Our target was a C_GCAxxG_C_C family protein from a Candidatus Bathyarchaeota archaeon, possibly a single domain of it: MLLMLTDKTKGMLVNKALHYFNVEGWNCAESVYMAIFLDYYGMNVTPKTVSAYGGGIARTGSICGAVNVGVMAISQRFGRESVRQHPSHTQRPVLAFLKQIVSEFGAINCSQITKCQLSKLEGIREFRNGNVKENVCTPLLRKVVETFLYVVEE

The starting binder was this nanobody, numbered sequentially rather than by an antibody scheme: QVQLQESGGGLVQAGGSLRLSCTASGRTSGILQMGWFRQAPGKDREFVAAILRSGIPTDNAGSVKGRFTISRDNAKNTVYLQMNSLKPEDTAVYYCAARVPPPTGSSRDTVYWGQGTQVTVSS

The predicted pose of the binder on its target:
């Protein structure tokens, strides 16, 4: 490959996602979105369209917001532009990406990964009191961005 | 689909400086990364530096580290290579390259190349 990212540049992109998440206060979906769509793809967009993906889609505990945006990011690279094109070119790298997330975290749903039901006040309190953002979600965001870069750069 | 035009090459004395420019035209919205390669007579083309569309630079090749700086101006679709402290070993044809994600159905990125610009560093 004549042009490729260095490990230093990949690390910088991961750290941007973590900075958005842990320092600036963006949710998991917004943080991964900016690190990939703004900082990697260089698109002139805001994270507005993914704001509701936090907490596994509006705190319902469904698919993790970071994982959802990782799928969107792979689709940005390999997605089809016509119904006449076969979708497997996008589906295969997405399946590889999801397999890596499940291998490390056991699931792709926010409620299963965090073990908190964020739709309930008690779940929100458990999330905060257990430092789940730092101990669970932060490593997950790192894995999402790293796995995305592996899938599209390899 | 993407055309690259280099400029700024020429003859310069050792220790001097040059700035190369590369302007992209055509379907530039898909360019993910732009960079510079060089080829000295009788040698393989070698990587020099690259930059993402977002402006994040990659590491430079070790032989030019600390002396060359890559930058870009997205409004002009132009990348620059500032070459300082030039040495006779830097004499080469410098090629601009642009990496574009493949069209649907392909697994390899497409790399577009400029025609090259000659840099000659005299001792």
């Amino acid at each position: 490959m004549l042009l490729m990212l260095t490990d230093k540049t990949k690390g910088m992109l991961v750290n941007k996602a973590l900075h958005y998440f842990n320092v600036e206060g963006w949710n998991c979906a917004e943080s991964v979105y900016m690190a990939i769509f703004l900082d990697y793809y260089g698109m002139n967009v805001t994270p507005k369209t993914v704001s509701a993906y936090g907490g596994g889609i509006a705190r319902t505990g469904s698919i993790c917001g970071a994982v959802n945006v990782g799928v969107m990011a792979i689709s940005q690279r390999f997605g089809r532009e016509s119904v006449r094109q076969h979708p497997s070119h996008t589906q295969r790298p997405v399946l590889a990406f999801l397999k890596q997330i499940v291998s490390e975290f056991g699931a792709i749903n926010c409620s299963q990964i965090t073990k908190c039901q964020l739709s309930k006040l008690e779940g929100i309190r458990e999330f905060r009191n257990g430092n789940v953002k730092e101990n669970v979600c932060t490593p997950l965001l790192r894995k999402v961005v790293e796995t995305f870069l592996y899938v599209v750069e390899e | 689909q993407v055309q690259l035009q280099e400029s700024g090459g020429g003859l310069v004395q050792a220790g001097g400086s040059l700035r190369l420019s590369c302007t992209a035209s055509g379907r530039t919205s898909g360019i993910l990364q732009m960079g510079w390669f060089r080829q000295a007579p009788g040698k393989d083309r070698e990587f020099v530096a690259a930059i993402l569309r977002s402006g994040i630079p990659t590491d430079n090749a070790g032989s030019v580290k600390g002396r060359f700086t890559i930058s870009r101006d997205n409004a002009k679709n132009t990348v620059y290579l500032q070459m300082n402290s030039l040495k006779p070993e830097d004499t080469a044809v410098y090629y601009c390259a642009a990496r574009v994600p493949p069209p649907t159905g392909s697994s390899r990125d497409t790399v577009y190349w400029g025609q090259g610009t000659q840099v000659t560093v005299s001792s």

The site combined the target's N-terminal tail, the surface from D39 to G42, and a patch around R77. The binder's F37, F47 and R99 lay against target L3, while its L32 rested on target Y40 and Y41. Salt bridges joined binder D59, R99 and D109 to target K8, E153 and R77, respectively.

All the structures, and every reported gain, loss or neutral effect, were computational estimates rather than measurements. Each mutant was built on, and compared with, the best design so far, which we'll call the baseline.

## Mutant 1

G35L+R99Y was predicted to weaken binding greatly. In the starting binder, G35 in CDR1 had grazed target L3, while R99 in CDR3 leaned on that leucine and paired with target E153. The mutant could not be placed with confidence, so its contacts were unknown. Tyrosine cannot form a salt bridge, and leucine may have crowded the target's tail.

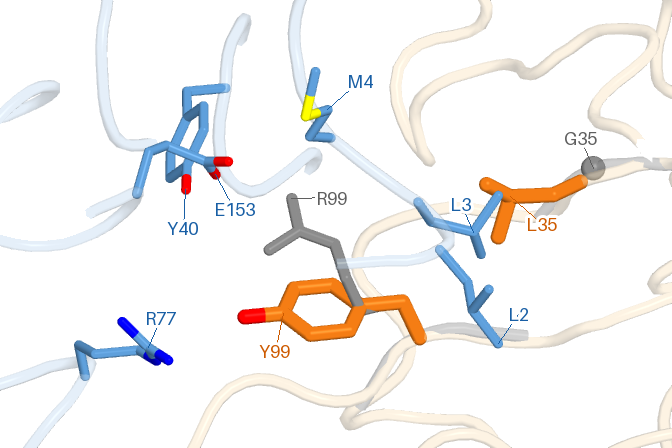
G35L+R99Y laid onto the earlier pose near target L3 and E153, with old side chains gray, new ones orange and target residues blue. In every panel, a dashed line is a polar contact in that particular model; the text counts only contacts that most of the models share.

## Mutant 2

S54G+P101L was predicted to be beneficial and became the baseline. In CDR2, glycine gave up serine's hydrogen bond to the backbone of target D39. In CDR3, leucine kept proline's contact with target R77 and also reached Y41. Binder L52, R53 and I56 picked up target Y40, Y41 and L13, respectively. Broader hydrophobic contact plausibly outweighed the lost bond, though neither swap was tested alone.

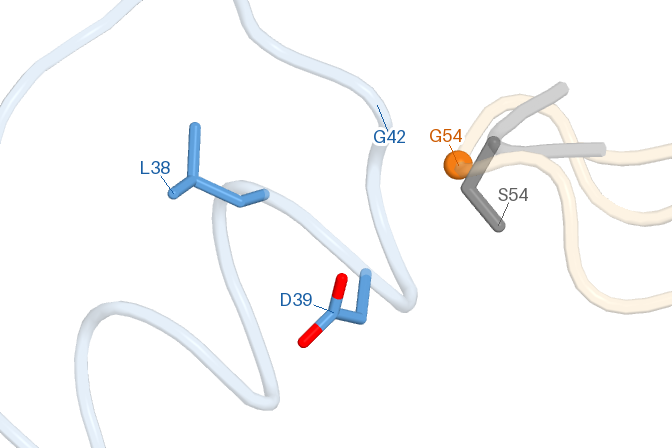
S54G beside target L38, D39 and G42.

## Mutant 3

For A98I+R99V, the prediction was strongly deleterious. Binder A98 had only brushed target L3, and no reliable complex emerged for the mutant. Valine is short and uncharged, so it could not replace arginine's bridge to target E153. Adjacent beta-branched residues may also have distorted the base of CDR3.

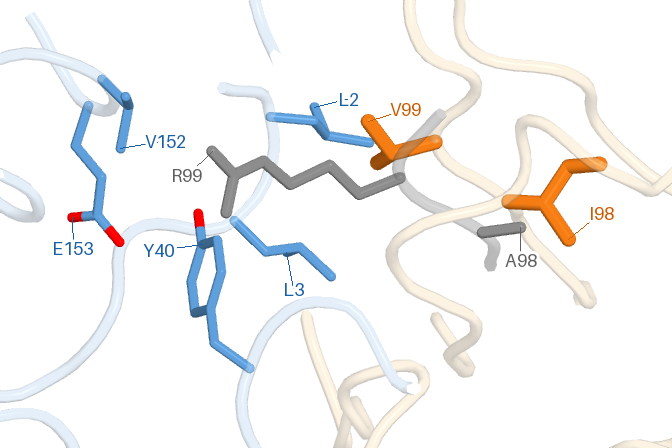
A98I+R99V near target L3, Y40 and E153.

## Mutant 4

Q33Y+R53K was predicted to weaken binding. In CDR1, tyrosine extended glutamine's contact with target L3 to M4, L5 and E153, hydrogen-bonding to E153 and the L3 backbone. But lysine at 53 held only target G42, where arginine had also covered Y41, and binder R99 lost L3. Perhaps tyrosine's gains came at its neighbour's expense. We kept the baseline.

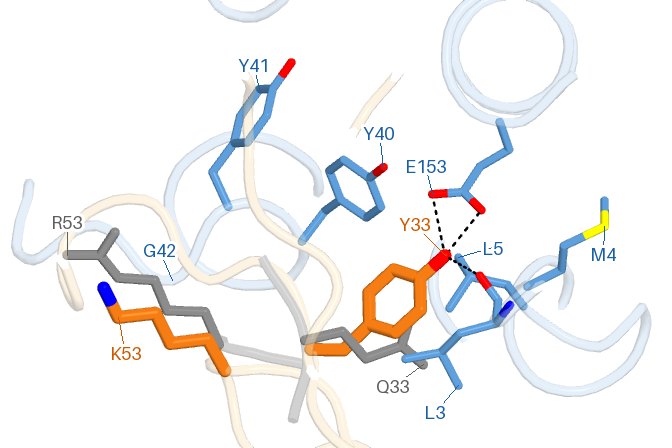
Q33Y+R53K with target L3, Y41, G42 and E153.

## Mutant 5

Next came S106A+V111N, both in CDR3, which was predicted to strengthen binding and was carried forward. Serine had made a backbone hydrogen bond to target R77, whereas alanine nestled against target H89. Asparagine reached target L2, where valine had had no lasting partner. Binder Q33 also gained a hydrogen bond to the backbone of target M4, so a better-seated tail may have contributed.

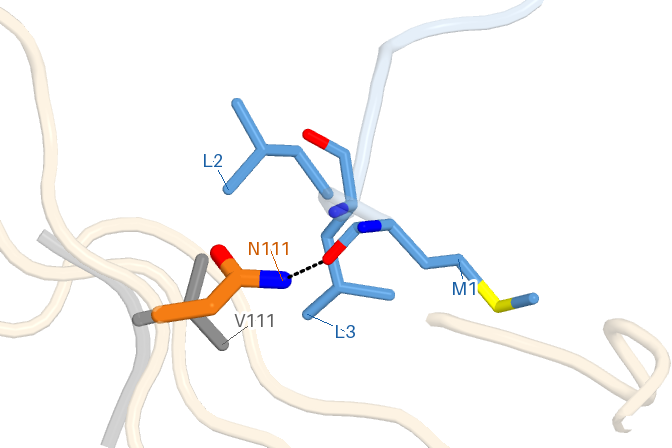
V111N beside target M1, L2 and L3.

## Mutant 6

I56Y+S107D was predicted to be deleterious. Binder I56 had fitted against M12, L13 and K16 on a target helix. Tyrosine lost L13, and binder D59 lost its salt bridge to target K8, suggesting that the larger ring shifted CDR2. Aspartate at 107 preserved serine's backbone bond to target R77 but made no salt bridge with it.

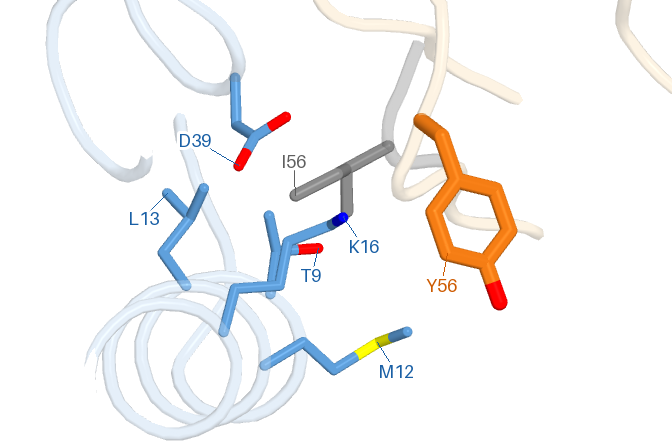
I56Y against target M12, L13 and K16.

## Mutant 7

With G35A+R53Y, predicted binding weakened sharply. Alanine pressed more closely on target L3 than glycine had, but binder Q33 lost both L3 and its bond to the M4 backbone. Even a methyl group may have been enough to displace the tail. Tyrosine at 53, like lysine earlier, kept target G42 and lost Y41.

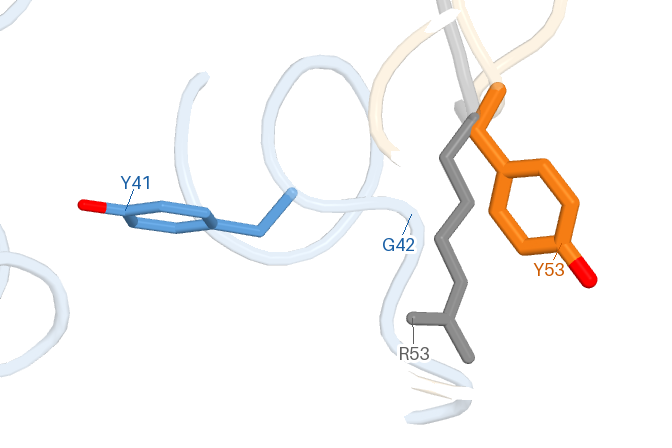
R53Y next to target Y41 and G42.

## Mutant 8

L52G+G105S was also predicted to be strongly deleterious, and its placement was too uncertain to read contacts from. Binder L52 had spanned target L5 and Y40, and glycine left no side chain to fill that hydrophobic space. Binder G105 had skimmed target R77 to G79, where a side chain might disturb the loop's approach.

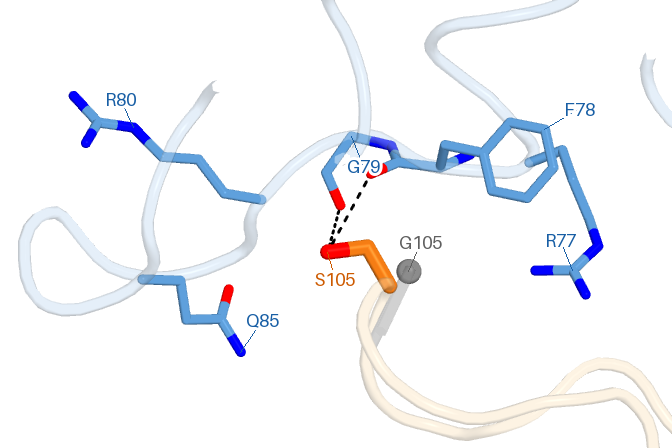
G105S near target R77, F78 and G79.

## Mutant 9

P103R+T104D, in CDR3, was predicted to strengthen binding, giving us a new baseline. Before and after, position 103 only grazed target E81, and 104 only grazed Q85, so direct contacts did not explain the gain. Elsewhere, binder R53 gained a hydrogen bond to the backbone of target G42, and G105 gained a backbone bond to target R77, although L101 lost R77. Removing proline may have let the loop settle differently.

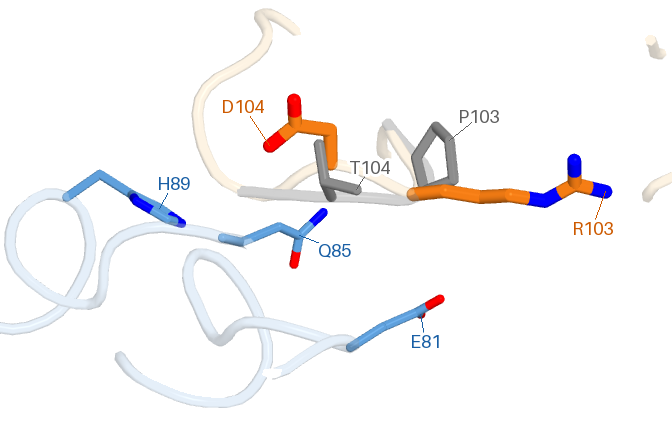
P103R+T104D near target E81, Q85 and H89.

## Mutant 10

G35M+N111S was predicted to weaken binding. Methionine and serine both made firm contact with target L3, which their predecessors had only brushed. Yet binder Q33 again lost its bond to target M4, and R53 lost target Y41 and its bond to G42. As with alanine, filling position 35 seemed to disturb neighbouring interactions.

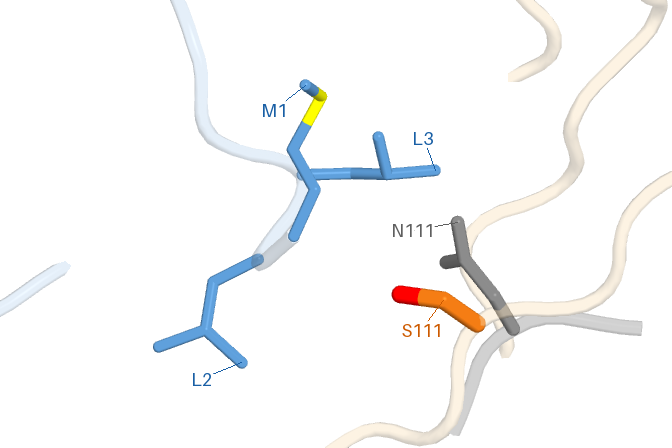
N111S alongside target M1, L2 and L3.

## Mutant 11

A strongly deleterious prediction followed for R99E+R103A. Glutamate at 99 lost the salt bridge to target E153 and nearly all contact with L3, and binder Q33's bond to target M4 disappeared too. Alanine at 103 remained as marginal to target E81 as arginine had been. The likelier culprit was therefore position 99, now negatively charged near an acidic partner.

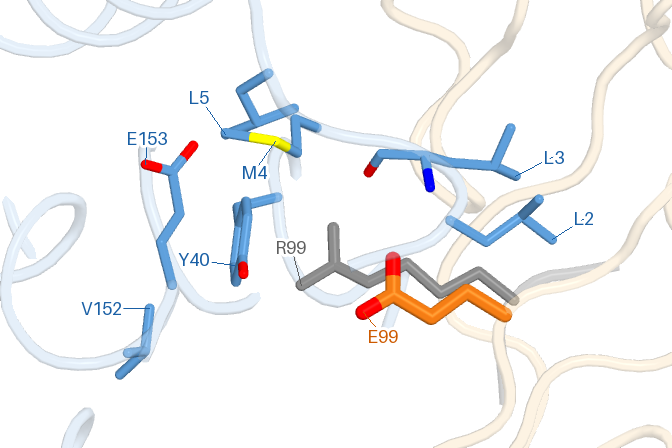
R99E near target L3 and E153.

## Mutant 12

M34T+G105I was predicted to be deleterious. In CDR1, position 34 stayed at the fringe of target L3. Isoleucine at 105 spread across target F78, G79, R80 and H89, but the backbone bonds from binder 105 and S107 to target R77 both vanished. The added bulk apparently cost the loop its close backbone fit.

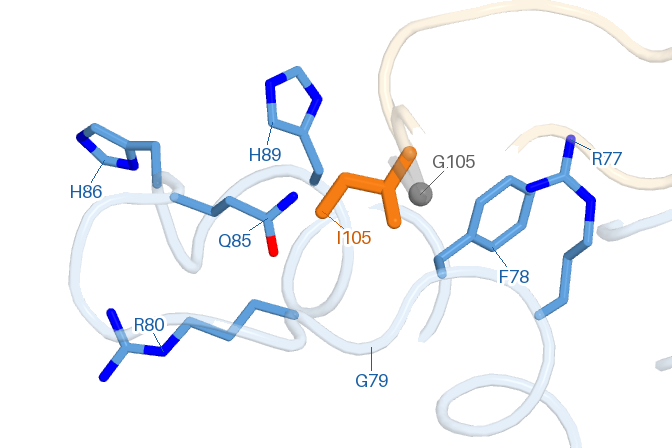
G105I among target R77, F78, G79, R80 and H89.

## Mutant 13

M34F+R108W was predicted to be neutral, and the baseline stayed. Old and new side chains alike hardly reached the target, with 34 near its L3 and 108 near its R77. Aromatic rings presumably had little to offer at such peripheral positions.

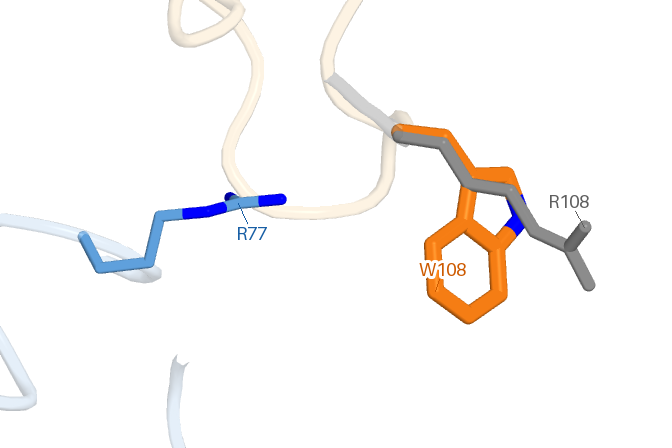
R108W near target R77.

## Mutant 14

The pair G54N+S107E was predicted to weaken binding. Where glycine had made only glancing contact, asparagine hydrogen-bonded to target D39 and the L38 backbone. However, binder L52, R53 and I56 lost target L5, Y41 and L13, respectively. As with the original serine, polar bonds here may have held CDR2 away from better packing. Glutamate at 107, like aspartate, merely kept the backbone bond to target R77.

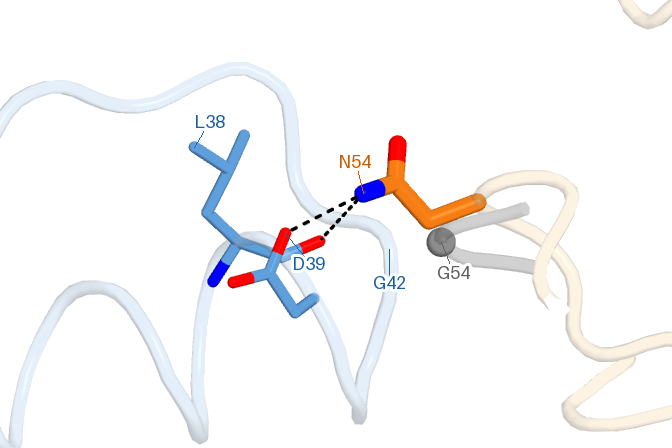
G54N with target L38, D39 and G42.

## Mutant 15

R53Y+R103N was predicted to be deleterious. Arginine at 53 had lain against target Y41 and G42 and hydrogen-bonded to the G42 backbone, whereas tyrosine scarcely reached either. Position 103 remained peripheral to target E81. The loss thus probably arose at 53, where a rigid ring could not mimic arginine's flexible reach.

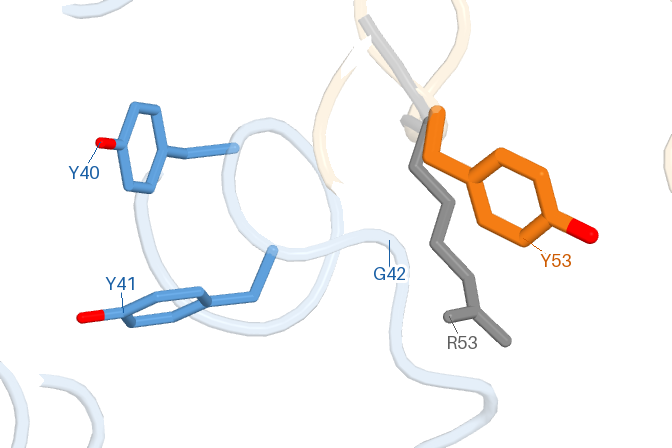
R53Y near target Y40, Y41 and G42.

## The resulting design

The best design overall was mutant 9, carrying S54G+P101L+P103R+T104D+S106A+V111N. It had a confidently modelled interface and was predicted to bind far more strongly than the start.

Its sequence was: QVQLQESGGGLVQAGGSLRLSCTASGRTSGILQMGWFRQAPGKDREFVAAILRGGIPTDNAGSVKGRFTISRDNAKNTVYLQMNSLKPEDTAVYYCAARVLPRDGASRDTNYWGQGTQVTVSS

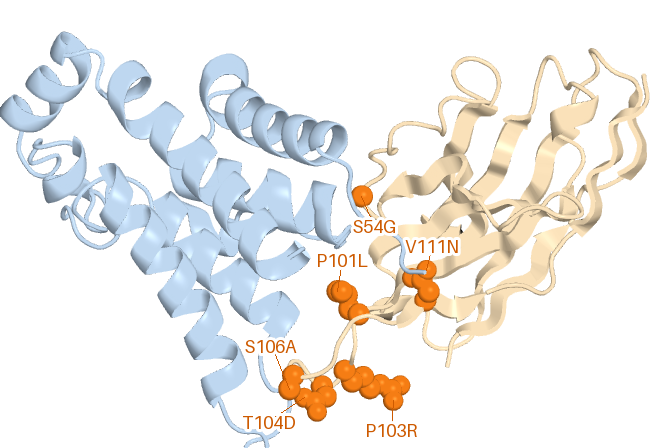
The final complex, with the target pale blue, the binder pale orange and side chains that differ from the start as orange spheres.

So what did this target want? Since swaps came in pairs, the lessons for single positions are inferences. At the target's tail, the predictions favored binder R99, long enough to lie against L3 and charged to pair with E153. They also favored a glycine at 35, leaving room for Q33 to bond to the target's M4 backbone.

Around target Y40 and Y41, they favored leucines at binder 32, 52 and 101, arginine at 53 and glycine at 54. On the target's nearby helix, binder I56 supplied compact hydrophobic contact and D59 complemented K8. At target R77, the preferred arrangement combined binder D109's negative charge with backbone bonds from G105 and S107, while the small A106 met target H89.

The predictions argued against replacing binder R99 or R53, stripping the side chain from 52, adding bulk at 35, 54, 56 or 105, and placing an acid at 107. Above all, they disfavored new contacts that came at the cost of established ones nearby.